# Side-chain chemistry at a nanobody interface with ThiS

The site on the sulfur carrier protein ThiS posed a mixed chemical problem. Small and branched aliphatic side chains lay beside two glutamates and an asparagine, across strands and their adjoining loops. A binder covering this surface had to accommodate nonpolar carbon, negative charge and exposed backbone within a small area.

Target sequence: MTITVLVNGERRALEDPVELGALVARFTSAPSGVAAALNETVVPRSRWAATRLAEGDRVEILTAVQGG

Starting nanobody sequence: QVQLQESGGGLVQAGESLRLSCAASGGISSVKAMGWFRQAPGKEREFVASIYLRIGYTYAMDFVKGRFTISRDNSKNTLYLQMNSLKPEDTAVYYCAAGNTNILQLSPSLVDYWGQGTQVTVSS

Computed backbone of the complex, before any changes:
């Protein structure tokens, strides 16, 4: 079963269930210098694994430098 | 087109504070991030700090951490740089910058719009 979320303004289909931490890991492997927000609220890294995504959620993933 | 206008520069003594402002006008909805760069005489323009506008997330280089704070007003059309504990090496022209990016440490290639700059001079 899939859900659709926005990631940095673009629609993305994800297999439910999915946590914010898993989504971030798909976007970057950087160990630091990454911030994530869910529905305009910054989510601390310590909360990423416990933050479940739902249909229609808006996620912003910010990185300090452009990753390889 | 986005227009950026800096103000608040001036001459201060080491250890003093100064607050820069950047008024943005035009198609501001086309940018995701704003920030500050500085350029000392004979040096390249260097990134100082940025803010990601949608969520207000801020980022600053280590050489200014604890001394400079980037912020914006609630209208999101004015960007600020609060500069505390100023040192002579902070002397530079400070530029407001804006770009359409999710990268926090801006490079000039990520900047779509520049202000004209405001001079900050810190005397010892």
């Amino acid at each position: 079963m899939t859900i659709t979320v926005l990631v940095n303004g673009e629609r993305r289909a994800l297999e439910d269930p999915v946590e914010l931490g898993a989504l971030v890991a798909r976007f970057t492997s950087a160990p630091s210098g990454v911030a994530a927000a869910l529905n305009e609220t910054v989510v601390p890294r310590s909360r990423w694994a416990a933050t479940r995504l739902a249909e229609g959620d808006r996620v912003e993933i910010l990185t300090a430098v452009q990753g390889g | 087109q986005v227009q950026l206008q800096e103000s608040g520069g001036g001459l201060v003594q080491a250890g003093e504070s100064l607050r820069l402002s950047c008024a943005a006008s035009g198609g501001i909805s086309s940018v995701k991030a704003m920030g500050w760069f500085r350029q000392a005489p004979g040096k390249e323009r260097e990134f100082v700090a940025s803010i990601y506008l949608r969520i207000g997330y801020t980022y600053a280089m280590d050489f200014v951490k604890g001394r400079f704070t980037i912020s914006r007003d609630n209208s999101k059309n004015t960007l600020y740089l609060q500069m505390n504990s100023l040192k002579p090496e902070d002397t530079a022209v400070y530029y407001c910058a804006a770009g359409n990016t999710n990268i926090l440490q801006l490079s000039p290639s990520l900047v779509d719009y520049w202000g004209q700059g405001t001079q900050v001079t810190v005397s010892s």

Residues were numbered sequentially along each chain, without an antibody numbering scheme. All structures and effects on binding were a prediction model's plausible guesses, and none was measured.

In the starting model, the binder's CDR2 loop lay across target residues A35, A37, E40, V42, E60, L62 and A64. Its CDR3 loop reached target N8 and formed backbone hydrogen bonds with target T63 and A64. A script chose each substitution, and each variant was compared with the incumbent, the best design up to that point.

## K32R

For the binder carrying K32R, the predicted association with the target was on par with the incumbent's. In CDR1, lysine had only grazed target N8, whereas arginine hydrogen-bonded to that residue's backbone. Such a bond competes with water, which may explain why it brought no clear advantage. K32 was retained.

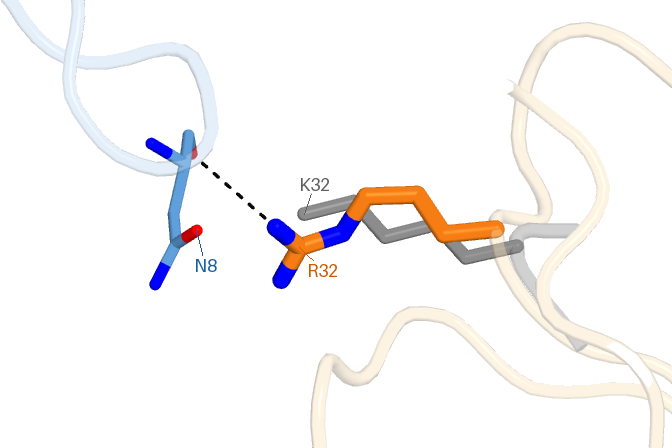
K32R beside target N8, with the old side chain in gray, the new one in orange and the target in blue. Throughout, dashed lines are the polar contacts of just the one model drawn; only those that persist from model to model count as bonds in the text.

## I103P

The I103P variant showed greatly reduced binding in the prediction and was set aside. In CDR3, isoleucine had rested against target V65 and Q66, but with proline the binder could not be placed reliably. Both neighboring binder residues made backbone hydrogen bonds with target T63, so proline's constrained ring may have distorted that pairing.

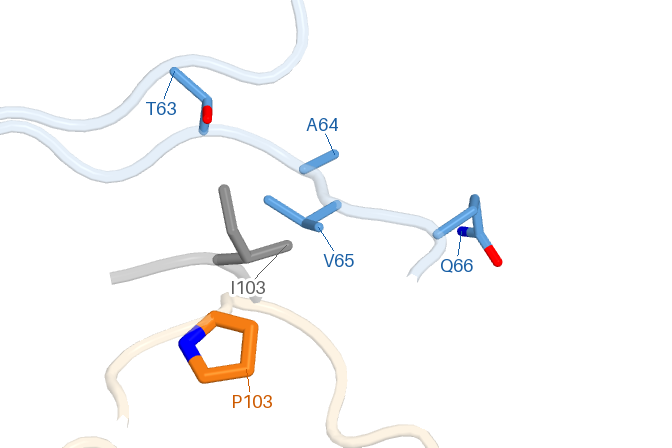
I103P with target T63, A64, V65 and Q66.

## L104R

Probably, L104R left the binder holding the target far less tightly. This CDR3 leucine had nestled against target L62, T63 and A64 while its backbone bonded to T63. The arginine variant yielded no dependable complex, plausibly because a long, charged side chain was costly to bury on this largely nonpolar patch. Leucine stayed.

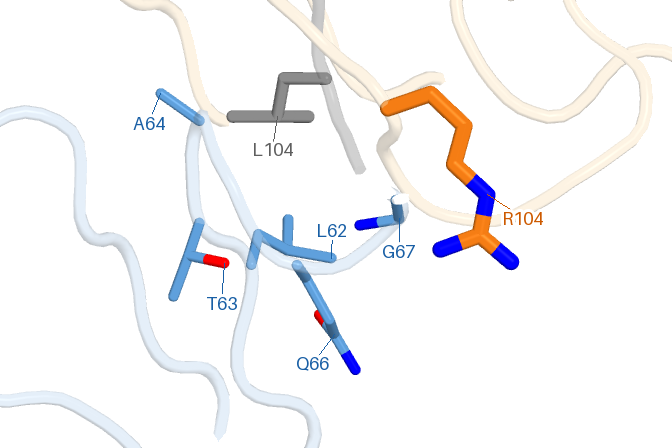
L104R with target L62, T63, A64, Q66 and G67.

## S107P

Relative to the incumbent, S107P was likely neutral for binding. The CDR3 serine had made no persistent target contact, and proline merely brushed target Q66. The loop apparently tolerated a backbone restriction at this peripheral position, but the substitution was not carried forward.

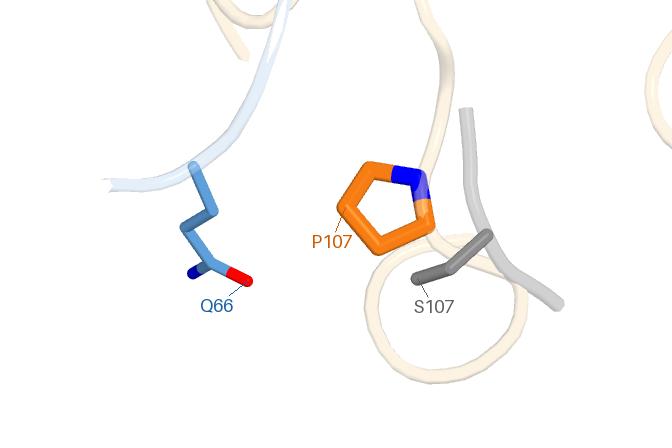
S107P with target Q66.

## I55G

With I55G, the modelled association was disfavored relative to the incumbent's. In CDR2, isoleucine had leaned on target A37 and E40, while glycine made only glancing contact with target E40 and V42. Removing the side chain probably sacrificed useful surface coverage and may also have loosened the loop. The variant was dropped.

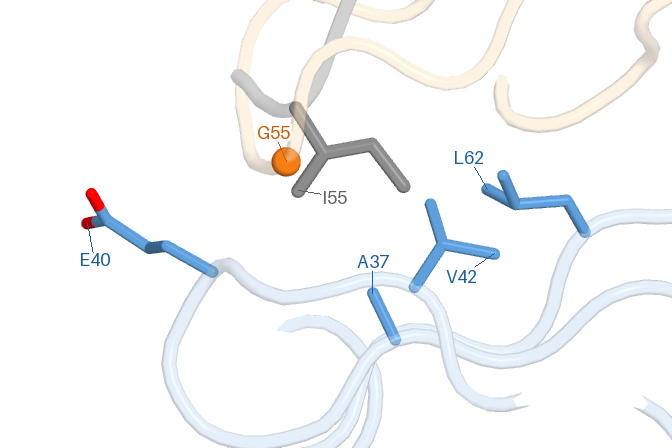
I55G with target A37, E40, V42 and L62.

## Y57K

The Y57K variant showed sharply reduced predicted binding and was discarded. The CDR2 tyrosine had covered a hydrophobic cluster formed by target A35, V42 and L62. With lysine, no trustworthy binding arrangement emerged. A flexible chain ending in a charge was presumably a poor replacement for a broad ring over these aliphatic groups.

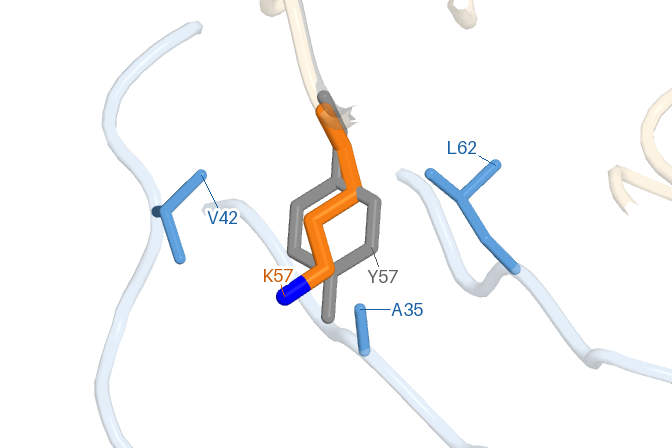
Y57K laid onto the earlier design's pose, with target A35, V42 and L62.

## L104I

L104I probably left the binder gripping the target less tightly, so the incumbent stood. Isoleucine preserved the contacts with target L62 and A64 and the backbone bond to T63, but lost leucine's packing against T63. Binder Q105 also gained contact with target A64. Moving the branch point closer to the backbone seemed to impair the fit, even with size and hydrophobicity conserved.

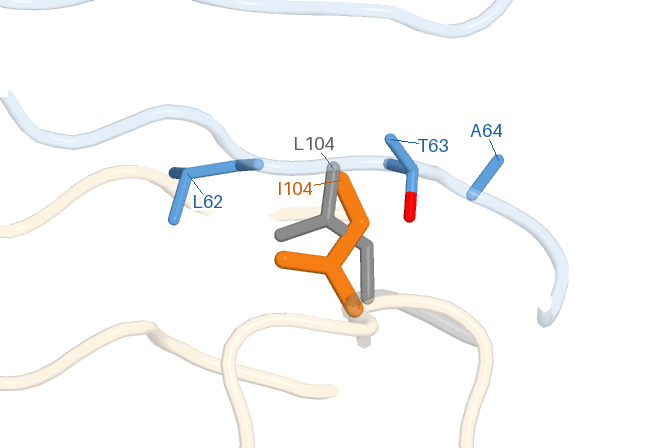
L104I with target L62, T63 and A64.

## Y52R

Compared with the incumbent, Y52R was likely very detrimental to binding. This CDR2 tyrosine had hydrogen-bonded to target E60 while lying against E60 and L62. Although arginine can pair with glutamate, the variant had no convincing docked position. Charge complementarity apparently could not replace the shape and bonding geometry of tyrosine, which was kept.

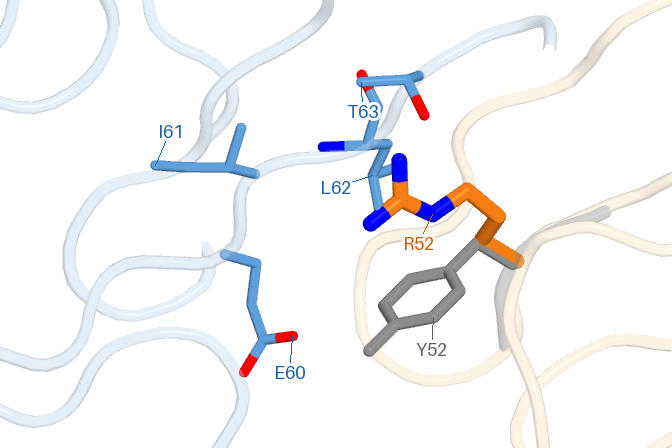
Y52R laid onto the earlier design's pose, with target E60, I61, L62 and T63.

## I55V

For the binder carrying I55V, the computed association was favored, and this variant became the incumbent. Valine maintained isoleucine's contacts with target A37 and E40 and also met target E60. Taken with the glycine result, this suggested that the position benefited from a branched nonpolar side chain but accommodated a compact one more easily.

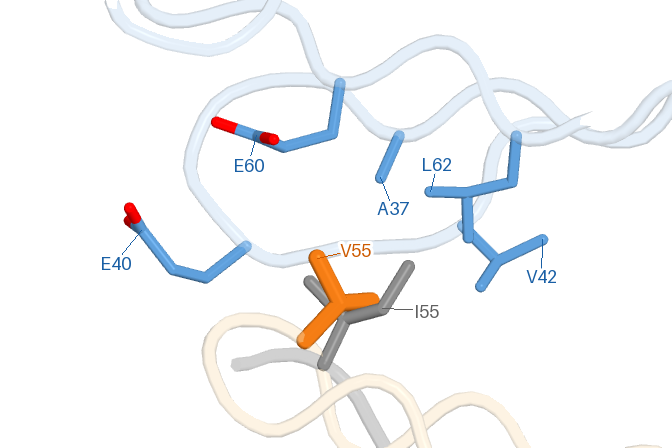
I55V with target A37, E40, V42, E60 and L62.

## I103L

The I103L variant showed reduced binding in the model and was not adopted. Isoleucine had touched target V65 and Q66, whereas leucine touched T63 and V65. Elsewhere, binder V55 lost its contact with target E60. The altered branching may have shifted how the binder sat on the target.

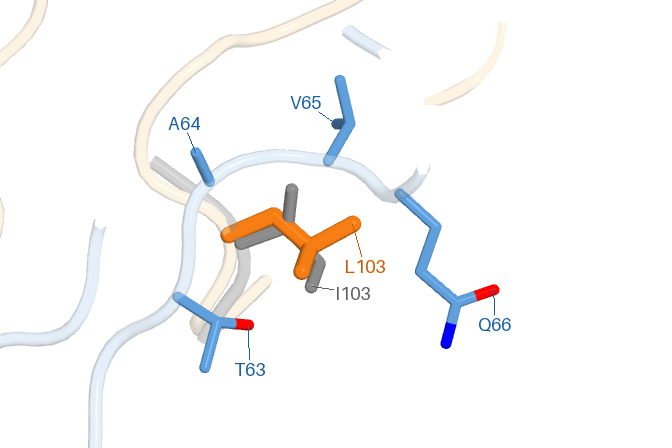
I103L with target T63, A64, V65 and Q66.

## A33L

Probably, A33L left the binder attached about as tightly as before. Neither side chain at this CDR1 position engaged the target consistently, and alanine was retained. Binder V55 again lost contact with target E60, this time without an evident penalty, so that contact alone was unlikely to explain valine's advantage.

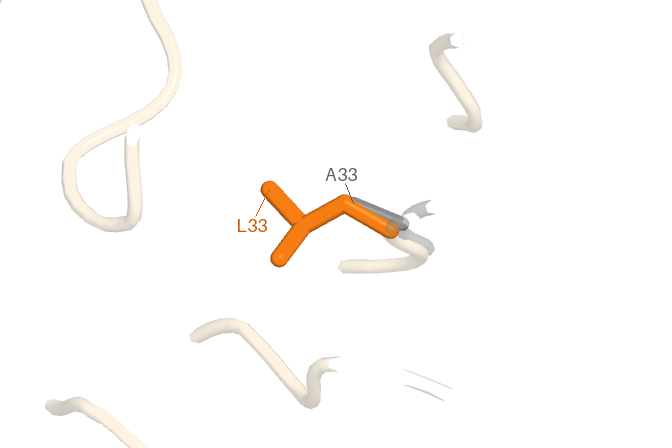
A33L, with no target residue close enough to be drawn.

## Y52L

Y52L was likely highly detrimental to binding relative to the incumbent and was rejected. Tyrosine had bonded to target E60 and rested on E60 and L62, but the leucine variant could not be positioned with any certainty. Since neither arginine nor leucine served here, the site appeared to prefer an aromatic ring with a polar tip. These variants did not separate the contributions of ring and hydroxyl.

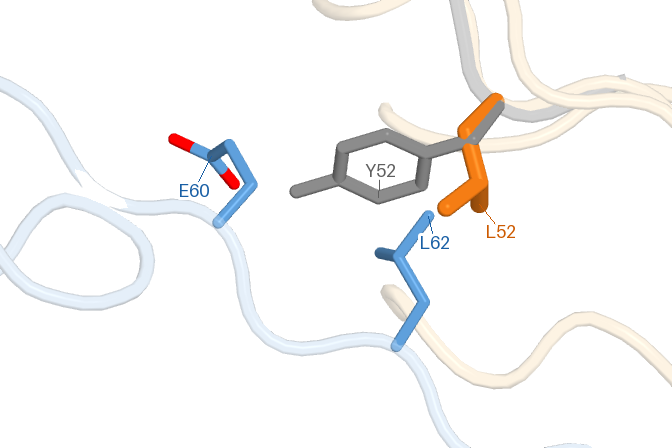
Y52L laid onto the earlier design's pose, with target E60 and L62.

## N102H

With N102H, the expected association was about level with the incumbent's. The incumbent's CDR3 asparagine lay against target N8 and L62 and formed a backbone bond with T63. Histidine kept that bond and the N8 contact, added a hydrogen bond to N8 and lost touch with L62. Gain and loss may have offset each other, and the incumbent was unchanged.

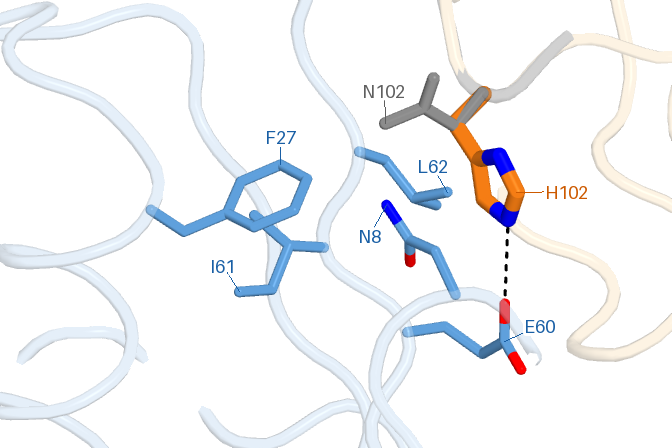
N102H with target N8, F27, E60, I61 and L62.

## Y57F

The Y57F variant showed weaker predicted binding, so tyrosine remained. Phenylalanine covered the same target residues, A35, V42 and L62, and the contacts therefore did not explain the decline. The missing hydroxyl may have mattered for solvation or ring orientation.

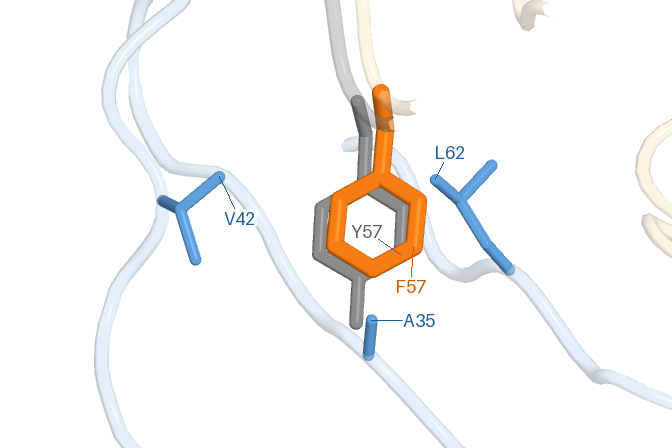
Y57F with target A35, V42 and L62.

## N102D

N102D probably loosened the binder's hold on the target and was not kept. Like histidine, aspartate touched and hydrogen-bonded to target N8, preserved the backbone bond to T63 and lost the L62 contact. It also brought a negative charge close to target E60. Repulsion was thus a plausible reason why it fared worse than histidine.

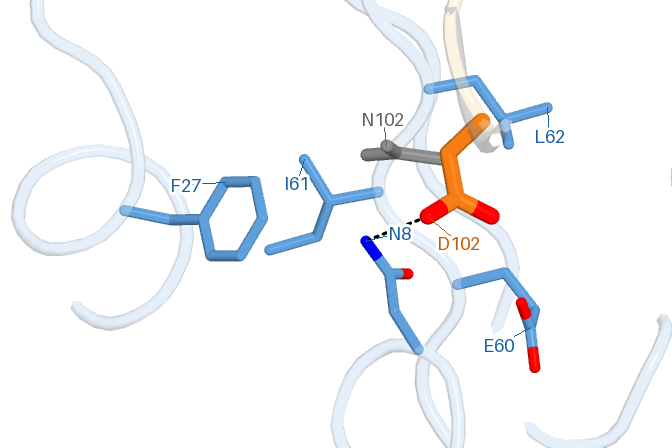
N102D with target N8, F27, E60, I61 and L62.

## N102Y

N102Y was likely beneficial for binding, and the variant replaced the incumbent. Tyrosine retained the contacts with target N8 and L62 and the backbone bond to T63, while adding a hydrogen bond to the backbone of N8. Its advantage may have come from reaching a polar partner while still covering nonpolar surface.

Changes in CDR2 could also have contributed. Binder R54 regained a salt bridge with target E40 seen in the starting model, and binder V55 gained contact with target V42. Both binder residues lost their packing against target E60.

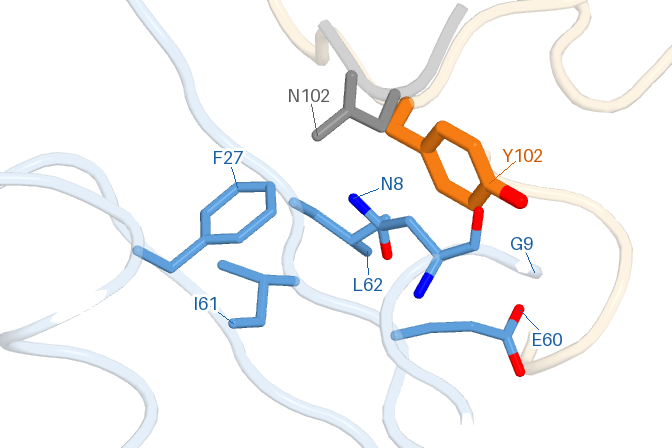
N102Y with target N8, G9, F27, E60, I61 and L62.

## Y102K

For the binder carrying Y102K, the predicted association was strongly disfavored relative to the incumbent's. Tyrosine had spanned target N8 and L62 and bonded to the backbones of N8 and T63, whereas lysine gave no credible bound structure. Any attraction to nearby target E60 was apparently insufficient to make up for losing the ring and desolvating a charge. Tyrosine stayed.

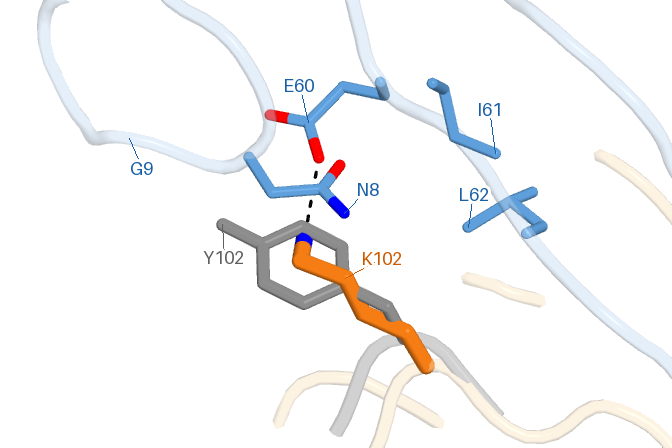
Y102K with target N8, G9, E60, I61 and L62.

## The final design

The best design overall carried I55V and N102Y. Its predicted binding was far better than that of the starting nanobody, although confidence in the modelled interface was moderate.

Final nanobody sequence: QVQLQESGGGLVQAGESLRLSCAASGGISSVKAMGWFRQAPGKEREFVASIYLRVGYTYAMDFVKGRFTISRDNSKNTLYLQMNSLKPEDTAVYYCAAGNTYILQLSPSLVDYWGQGTQVTVSS

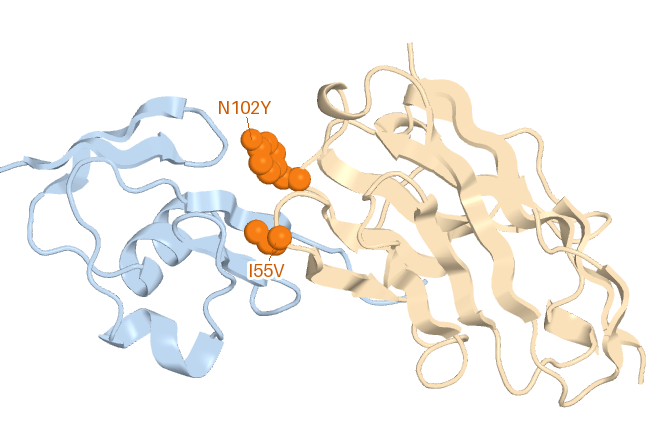
The whole final complex, with the target in pale blue, the binder in pale orange and the side chains that differ from the start as orange spheres.

## What ThiS wanted from a binder

The predictions favored an interface built around target L62, which was contacted by binder Y52, Y57, Y102 and L104. Tyrosine was the preferred residue among those tried at binder position 52, where it bonded to target E60, at 57, where it covered the aliphatic cluster, and at 102, where it reached the backbone of target N8. Leucine was preferred at 104, and both Y102 and L104 paired with the backbone of target T63.

Around this core, the predictions favored a compact valine at binder position 55. Isoleucine was preferred at 103, although it was not among the final model's contacts. Binder R54 formed salt bridges with target E40 and E60, and binder Y59 rested on target A64, but neither position was varied.

The changes to avoid, according to the models, were charged replacements at binder positions 52, 57, 102 and 104, leucine at 52, glycine at 55 and proline at 103. Even exchanging leucine and isoleucine at 103 or 104, or removing the hydroxyl at 57, weakened predicted binding. Overall, the predictions favored closely fitting, uncharged side chains over the nonpolar center, with hydrogen-bonding groups that reached the polar atoms around it.